The target is the archaeal large ribosomal subunit protein eL19.

Target sequence: MTDLRNQRRMASELLKCGVNRVWMDQDRLDEIAKAVTKEDIRILINGKAIKTRAIQGISTNRKKYAKSQKNKGRRKGHGSRKGAKYARMPKKERWIKTIRPLRSYLRKLRDEKQISPSVYRKYYMKAKGGEFRSKHHLETQLISGGKIKGGKQ

Starting nanobody, numbered sequentially along the chain: EVQLVESGGGLVQPGGSLRLSCAASGSISGIPLMAWYRQAPGKGRELVAGISVFGTTKYADSVKGRFTISRDNAKNTLYLQMNSLRPEDTAVYYCAFGKLFNYSEDEFDYWGQGTLVTVSS

Predicted starting complex, target first:
């Protein structure tokens, strides 16, 4: 039987939460028990075998409403927003120019059945998170991961 | 950028042995899972063996008792000792490193290019 008190204490210190808020993957308890140092616990946290449980907090509806009014650029100190409007347009356009080739390439691979829908979704989310700078970078990662065959298709 | 390079594949007679190695280039540490997959011609890729950063191993039933997986955490190097090889072990063997404690094939983040193992008379 596994005593995890030390592992839980170390995890609480690293996660900066109470020990009762430390979540441990029940399918991975054998792995967690082998951790001896805080560095080991960091590996478990980064590998998502240990997490902080979600805290049920206060409603954020008021913050969402205030942010919505701020985004519209109306009154309450949001005066001349003309410059910010143009600044936002270039950022959105740069994102579109970056993300669209990546998404198009992934759809092509899925439609040609070179990747599974599961692989498609995983890499779609990675691209959305900004992990790939270009189509070439994404292609290289897919080939390295064995998800597609370089030059053989 | 992390690249995995396999070595040690080749042609061997039934009953023979091979030792596969996989080395990581680049800066990477504390990899939760390292694994060997294989793919025979015309078949899907399957897990052969896996080993966690803490030494916990997992083997496919078809290779238990014949294959031994090991890893060197300091060198980020993965090994597979294959003994009592059979013709059905013929495949391209891939090493894979995963950032999560999850052996699902699509959850592995880094893959090597593969090394061919051929077992025939």
């Amino acid at each position: 039987m596994t005593d995890l008190r030390n592992q839980r204490r170390m995890a609480s210190e690293l996660l900066k939460c109470g020990v009762n808020r430390v979540w441990m993957d029940q399918d991975r308890l054998d792995e967690i028990a082998k951790a001896v140092t805080k560095e080991d616990i960091r590996i478990l946290i980064n590998g998502k075998a240990i997490k902080t449980r979600a805290i049920q907090g206060i409603s954020t509806n008021r913050k969402k409403y205030a942010k919505s009014q701020k985004n519209k650029g109306r009154r309450k100190g949001h005066g001349s927003r003309k410059g910010a409007k143009y600044a936002r347009m270039p950022k959105k356009e740069r994102w579109i120019k970056t993300i669209r080739p990546l998404r198009s390439y992934l759809r092509k691979l899925r439609d040609e059945k070179q990747i599974s829908p599961s692989v498609y979704r995983k890499y779609y989310m990675k691209a959305k998170g900004g992990e790939f700078r270009s189509k070439h970078h994404l292609e290289t990662q897919l080939i390295s991961g064995g998800k597609i065959k370089g030059g053989k298709q | 950028e992390v690249q995995l390079v396999e070595s040690g594949g080749g042609l061997v007679q039934p009953g023979g042995s091979l030792r596969l190695s996989c080395a990581a280039s680049g800066s990477i540490s504390g990899i939760p899972l390292m694994a060997w997959y294989r793919q025979a011609p015309g078949k899907g890729r399957e897990l052969v063996a896996g080993i966690s950063v803490f030494g916990t191993t997992k083997y496919a039933d078809s290779v238990k008792g014949r294959f031994t997986i090991s890893r060197d955490n300091a060198k980020n190097t993965l090994y597979l000792q294959m003994n009592s090889l059979r013709p059905e072990d013929t495949a391209v063997y891939y090493c894979a490193f995963g950032k999560l404690f999850n052996y699902s094939e699509d959850e592995f983040d880094y893959w090597g290019q593969g090394t061919l193992v051929t077992v025939s008379s």

Every structure and binding outcome here is a computed prediction, not a measurement.

## Trial 1: Thr56Ile and Asn102Arg

The binder's Thr56, in CDR2, hydrogen-bonds to target Glu31 and Lys34, while Asn102, in CDR3, grazes target Arg28. Is the Thr56Ile/Asn102Arg variant predicted to bind more or less avidly than the starting design?

Result: More avidly, and it becomes the current lead. Ile56 packs against target Asp30, Glu31 and Lys34, and Arg102 only brushes target Arg28 and Lys48. Charged side chains have nonpolar stems that may suit isoleucine, though either mutation could be responsible.

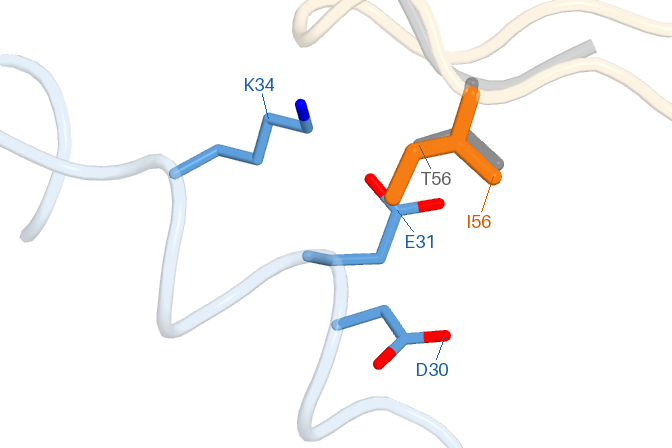
Thr56Ile, with the old side chain in gray, the new one in orange, and target Asp30, Glu31 and Lys34 in blue. The close-ups each come from a single predicted structure, whose polar contacts are dashed; the text goes by what most predictions agree on, which may be fewer bonds.

## Trial 2: Ile56Val and Phe101Tyr

Binder Ile56 rests on target Asp30, Glu31 and Lys34. Phe101, in CDR3, lies against target Arg28, Glu31, Ile43, Leu44, Gly47 and Ala49. Which way does predicted binding move with Ile56Val and Phe101Tyr?

Result: Sharply downward. The shorter Val56 no longer reaches target Asp30, and Tyr101 loses target Ile43. Giving up packing with nothing in exchange probably explains the drop.

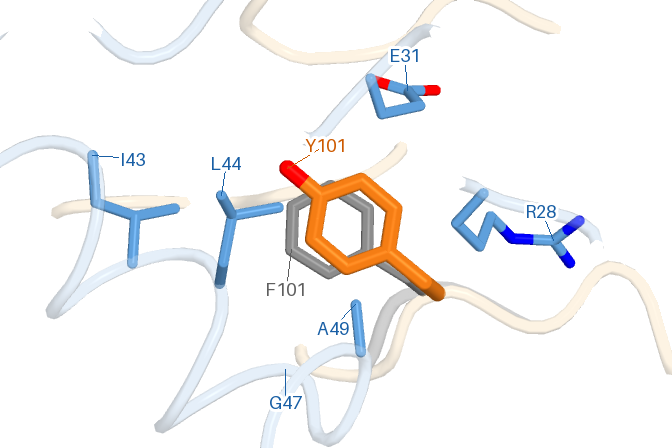
Phe101Tyr among target Arg28, Ile43, Leu44 and Gly47, with the old binder overlaid on the new pose.

## Trial 3: Phe101Trp and Asp106Gln

Besides packing, binder Phe101 hydrogen-bonds through its backbone to target Arg28 and Gly47. Asp106, also in CDR3, has no lasting contact in the current lead. What is the call on Phe101Trp with Asp106Gln: keep, cut or indifferent?

Result: Keep; predicted binding improves, making this the current lead. Trp101 retains most of the packing and the bond to target Arg28, and trades the Gly47 bond for one to the backbone of target Ile43. Gln106 makes no stable contact, so the likelier contributor is tryptophan, whose ring offers an NH donor that phenylalanine lacks.

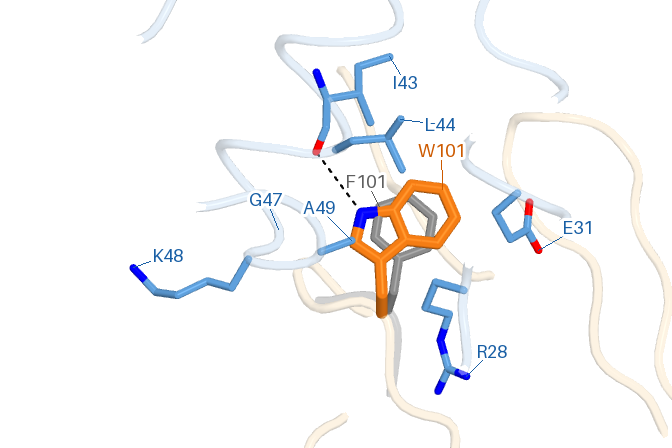
Phe101Trp with target Arg28, Glu31, Ile43, Leu44 and Gly47.

## Trial 4: Ser104Arg and Glu107Leu

Neither Ser104 nor Glu107, in the binder's CDR3, touches the target consistently in the current lead. Is the Ser104Arg/Glu107Leu variant a stronger predicted binder?

Result: Yes, and both mutations join the current lead. Neither new side chain settles on the target, but the pose shifts and binder Arg102 gains a salt bridge to target Asp25. The benefit seems indirect, perhaps helped by a more positive loop near an acidic patch.

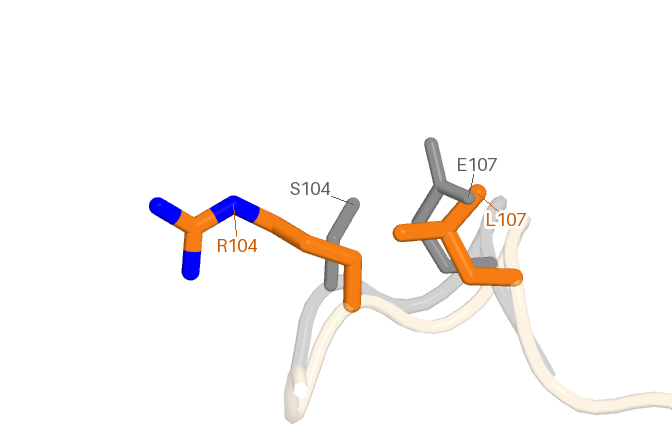
Ser104Arg and Glu107Leu, with no target residue near enough to draw.

## Trial 5: Gly30Ser and Arg102Lys

Binder Gly30, in CDR1, skims target Ile43. Arg102 pairs with target Asp25 but sits near the like charge of target Arg28. With Gly30Ser and Arg102Lys, is the nanobody expected to bind more or less avidly than the current lead?

Result: About equally avidly, so the lead stays. Lys102 preserves the salt bridge, suggesting that either positive side chain serves. Ser30 packs against target Ile43, but binder Pro32 and Val53 let go of it, which may cancel any gain.

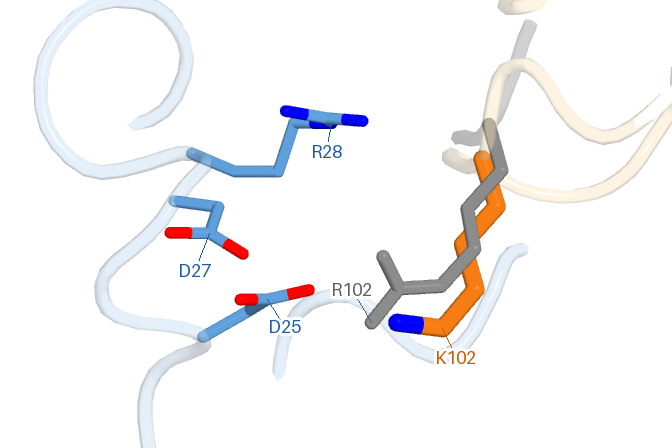
Arg102Lys beside target Asp25, Asp27 and Arg28.

## Trial 6: Gly30Asp and Pro32Tyr

In the binder's CDR1, Pro32 leans on target Ile43, which Gly30 just reaches. In which direction, if any, do Gly30Asp and Pro32Tyr move predicted binding?

Result: There is no clear change, and neither is adopted. The new aspartate finds no stable partner, while Tyr32 spreads over target Ile43, Asn46 and Gly47. The pose shifts, and binder Phe54 replaces Val53 against target Ile43. The contacts appear rearranged without net benefit.

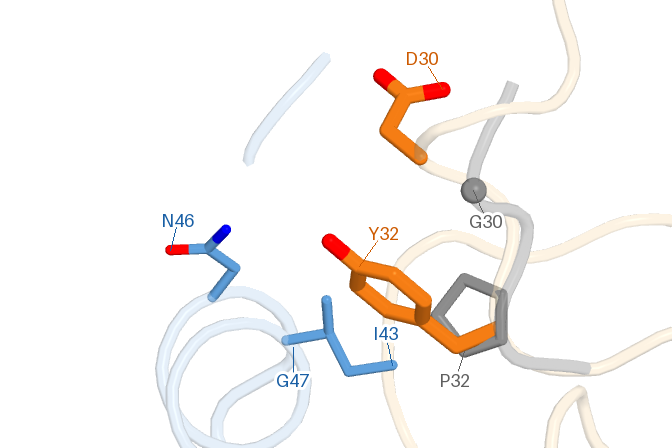
Pro32Tyr and Gly30Asp with target Ile43, Asn46 and Gly47, the old binder overlaid on the new pose.

## Trial 7: Ser52Gly and Leu100Thr

Binder Ser52, in CDR2, hydrogen-bonds to target Glu31, and Leu100, in CDR3, covers target Gly47 and Lys48. Keep, cut or indifferent for Ser52Gly with Leu100Thr?

Result: Cut; predicted binding worsens greatly. Gly52 has no hydroxyl to offer target Glu31, and the shorter Thr100 only grazes target Gly47. The lost hydrogen bond and the lost packing could both contribute.

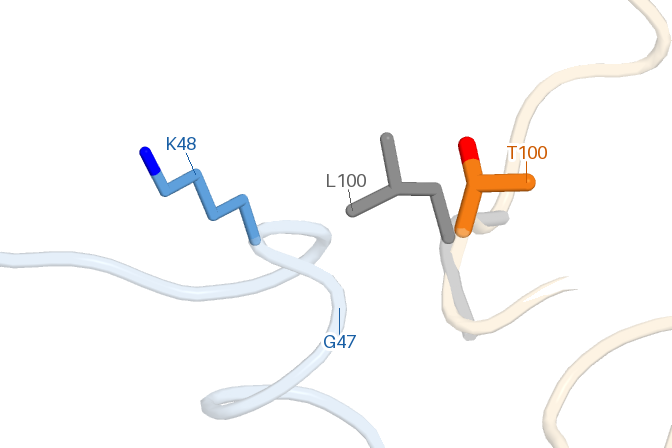
Leu100Thr next to target Gly47 and Lys48.

## Trial 8: Pro32Thr and Leu100Asp

Binder Pro32 sits against target Ile43, and Leu100 against target Gly47 and Lys48. Do Pro32Thr and Leu100Asp make a stronger predicted binder?

Result: No, a far weaker one. The binder cannot be placed reliably, so its new contacts are unknown. Aspartate might seem a natural partner for target Lys48, but two nonpolar contacts are probably worth more than that possible charge pair.

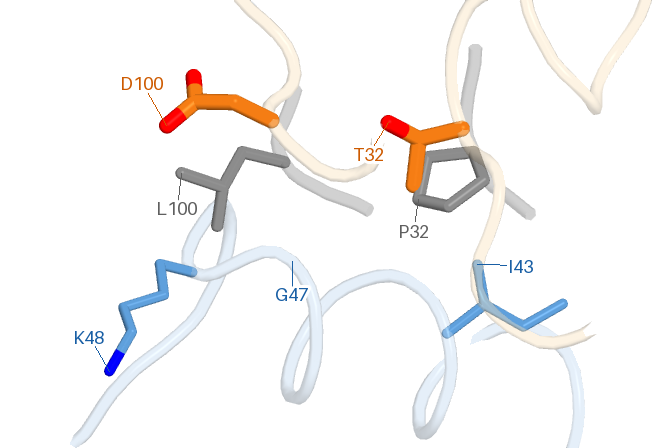
Leu100Asp and Pro32Thr with target Ile43, Gly47 and Lys48.

## Trial 9: Lys99Glu and Trp101Phe

In the binder's CDR3, Lys99 brushes target Gly47, while Trp101 packs broadly and bonds to the backbone of target Ile43. Is the Lys99Glu/Trp101Phe variant predicted to bind more or less avidly than the current lead?

Result: Less avidly. Phe101 covers the same residues but swaps that bond for a backbone bond to target Gly47, and Glu99 only skims target Asn46 and Gly47. In the shifted pose, binder Ser52 loses its hydrogen bond, and Pro32 and Val53 leave target Ile43. This fits a preference for tryptophan, though the charge reversal may also cost something.

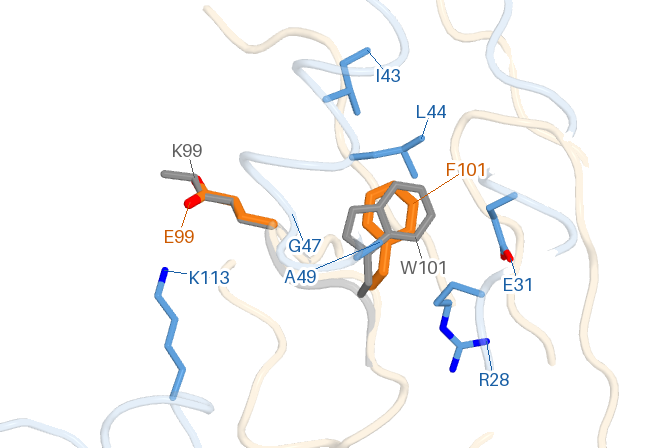
Trp101Phe and Lys99Glu with target Arg28, Glu31, Ile43 and Gly47, the old binder overlaid on the new pose.

## Trial 10: Phe54Asp and Arg102Tyr

Binder Phe54, in CDR2, nestles among target Glu31, Lys34, Asp40 and Leu44, and Arg102 bridges to target Asp25. Which way does predicted binding go with Phe54Asp and Arg102Tyr?

Result: Steeply downward, with no trustworthy pose. Aspartate would put a negative charge near two target acids in place of a ring, and tyrosine cannot form the salt bridge. Either could be damaging.

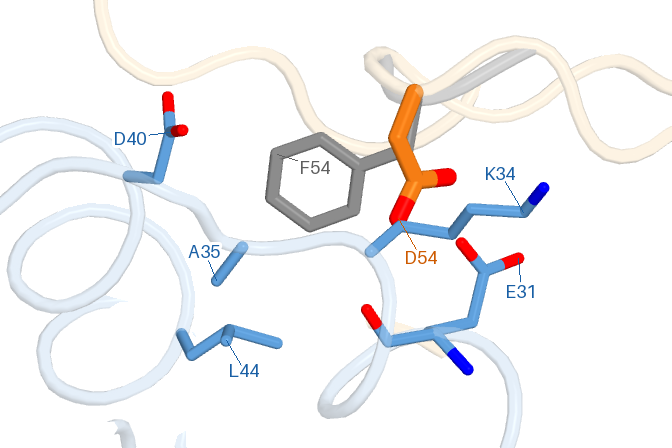
Phe54Asp overlaid on the earlier pose, with target Glu31, Lys34, Asp40 and Leu44.

## Trial 11: Ser52Ala and Arg102Ser

Binder Ser52 and Arg102 each hold a target acid, Glu31 and Asp25 respectively. What is the verdict on Ser52Ala with Arg102Ser: keep, cut or indifferent?

Result: Cut; modelled binding is much worse. The pose shifts, leaving Ala52 in faint contact with target Glu31 and Ser102 with target Arg28. Binder Trp101 gains a backbone bond to target Gly47, apparently too little to replace the two polar links.

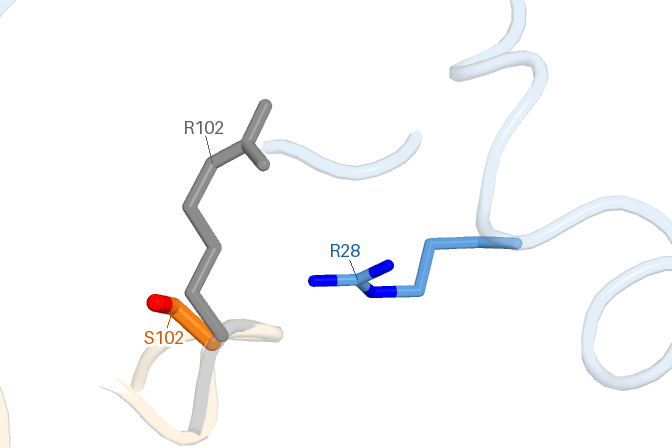
Arg102Ser near target Arg28, with the old binder overlaid on the new pose.

## Trial 12: Gly30Thr and Arg102Leu

Binder Gly30 lies at the edge of target Ile43, and Arg102 pairs with target Asp25. Is the Gly30Thr/Arg102Leu variant expected to be a stronger binder?

Result: No, a weaker one. Thr30 packs against target Ile43 as the pose shifts and binder Val53 loses that contact. Leu102 merely brushes target Arg28, so the missing salt bridge is a plausible cause.

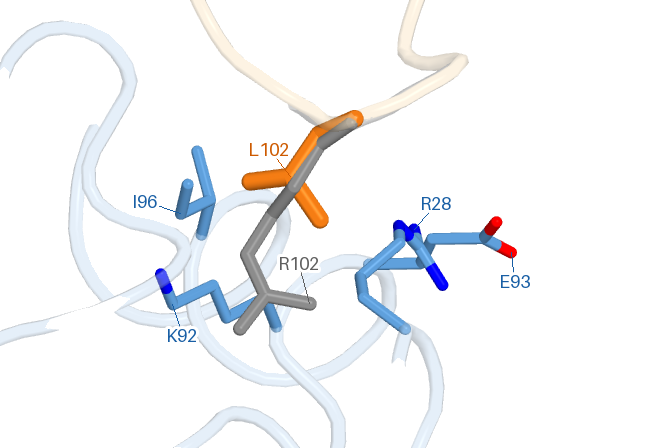
Arg102Leu with target Arg28, Lys92, Glu93 and Ile96, the old binder overlaid on the new pose.

## Trial 13: Phe54Tyr and Ile56Val

Binder Phe54 and Ile56 share target Glu31 and Lys34, and the ring also reaches target Asp40 and Leu44. Is the Phe54Tyr/Ile56Val variant predicted to bind more or less avidly than the current lead?

Result: Far less avidly, and no dependable pose shows why. The added hydroxyl may fit poorly, but Ile56Val also features in the large loss of trial 2, so tyrosine cannot be singled out.

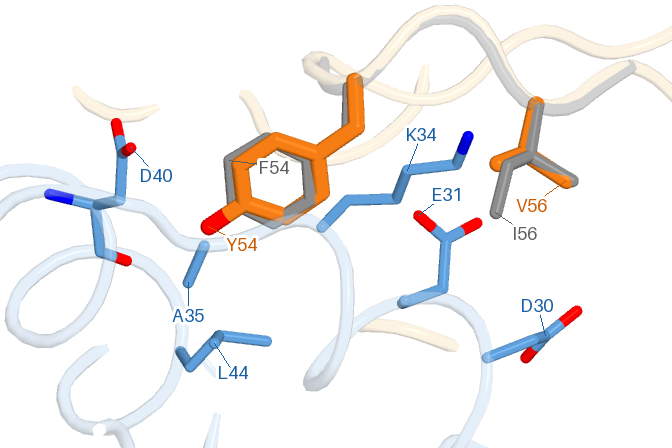
Phe54Tyr and Ile56Val overlaid on the earlier pose, with target Asp30, Glu31, Lys34, Asp40 and Leu44.

## Trial 14: Gly30Met and Ile56Asp

Binder Gly30 hardly meets target Ile43, whereas Ile56 lies across target Asp30, Glu31 and Lys34. What direction does predicted binding take with Gly30Met and Ile56Asp?

Result: Strongly downward, and the binder's placement becomes uncertain. Asp56 would face two target acids, making repulsion and lost packing likely reasons. The methionine's share is unknown.

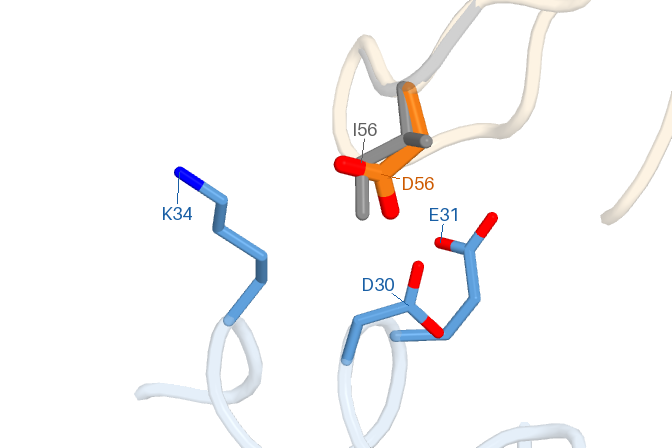
Ile56Asp overlaid on the earlier pose, with target Asp30, Glu31 and Lys34.

## Trial 15: Ser52Arg and Phe54Lys

Binder Ser52 bonds to target Glu31, and Phe54 touches target Glu31, Lys34, Asp40 and Leu44. Keep, cut or indifferent for Ser52Arg with Phe54Lys?

Result: Cut; predicted binding falls a long way, with no reliable pose. Positive charges look complementary to these acids, but long, flexible side chains probably cannot reproduce the fit of a small hydroxyl and a flat ring.

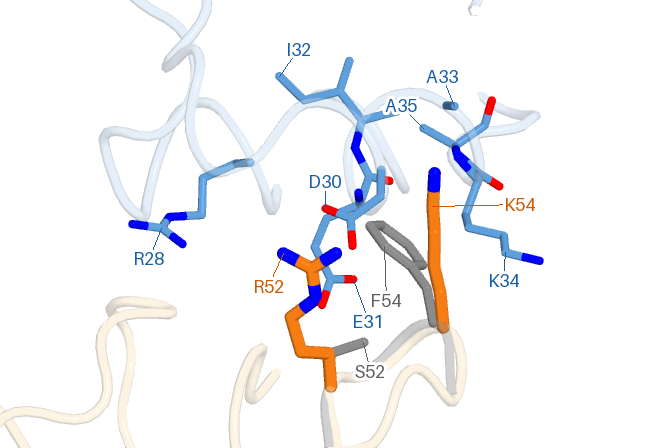
Phe54Lys and Ser52Arg overlaid on the earlier pose, with target Arg28, Asp30, Glu31 and Lys34.

## Trial 16: Phe54Leu and Ile56Leu

Binder Phe54 and Ile56 both press on the target helix carrying Glu31 and Lys34. Do Phe54Leu and Ile56Leu give a stronger predicted binder?

Result: No, a much weaker one, whose contacts cannot be assigned. Both positions stay hydrophobic, which suggests that shape matters too: the aromatic ring, the branching of isoleucine, or both.

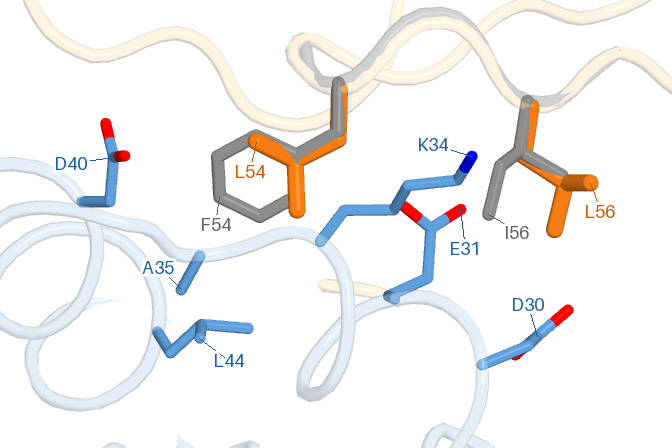
Phe54Leu and Ile56Leu overlaid on the earlier pose, with target Asp30, Glu31, Lys34, Asp40 and Leu44.

## Trial 17: Phe54Leu and Ile56Tyr

Beyond their shared contacts, binder Phe54 reaches target Asp40 and Leu44, and Ile56 reaches target Asp30. Which way do Phe54Leu and Ile56Tyr send predicted binding?

Result: Far downward, again without a credible pose. A ring at position 56 apparently does not make up for removing the one at 54, and it may be a poor fit itself.

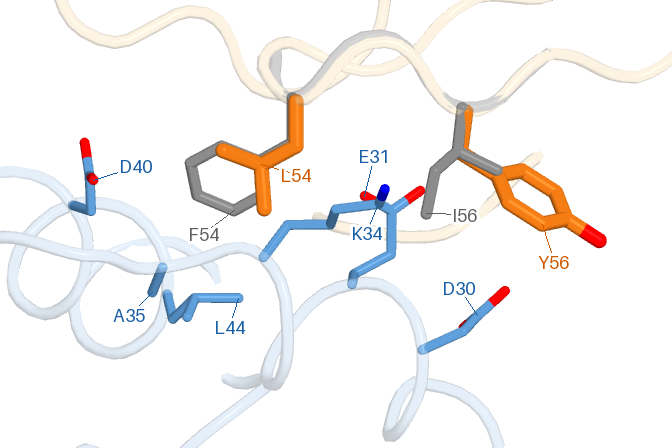
Phe54Leu and Ile56Tyr overlaid on the earlier pose, with target Asp30, Glu31, Lys34, Asp40 and Leu44.

## What the predictions favor

The best design is the lead from trial 4, predicted to bind far better than the start and modelled with a confident interface. It carries Thr56Ile, Phe101Trp, Asn102Arg, Ser104Arg, Asp106Gln and Glu107Leu.

Final sequence: EVQLVESGGGLVQPGGSLRLSCAASGSISGIPLMAWYRQAPGKGRELVAGISVFGITKYADSVKGRFTISRDNAKNTLYLQMNSLRPEDTAVYYCAFGKLWRYREQLFDYWGQGTLVTVSS

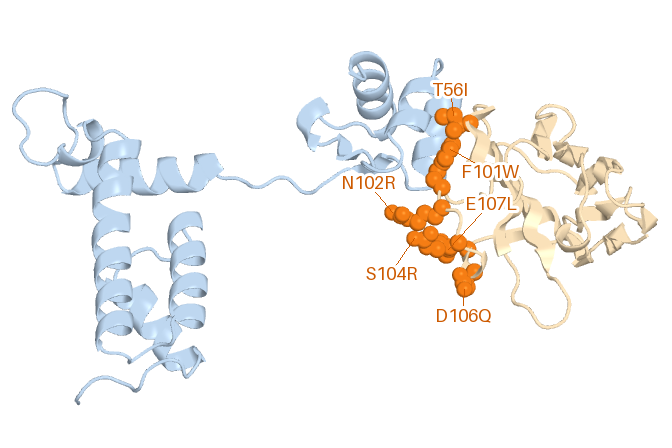
The final complex, with the target in pale blue, the binder in pale orange, and side chains that differ from the start as orange spheres.

Because every mutation is tested alongside another, preferences at single positions are inferences. In the binder's CDR2, the predictions favor a small hydrogen-bond donor, Ser52, for target Glu31, a phenylalanine at 54 among target Glu31, Lys34, Asp40 and Leu44, and an isoleucine at 56 across target Asp30, Glu31 and Lys34. Although this surface is charged, it seems to reward closely fitted nonpolar packing.

In CDR3, they favor leucine at 100 over target Gly47 and Lys48, tryptophan at 101 for broad packing and a bond to the backbone of target Ile43, and arginine or lysine at 102 for target Asp25. Binder Pro32 and Val53 complete the cover of target Ile43, and extra CDR1 contacts there bring no evident gain.

The predictions argue against charges at binder positions 54 and 56, short polar residues at 100, and removing the hydroxyl at 52 or the positive charge at 102. Even conservative replacements of Phe54 and Ile56 come with large predicted losses.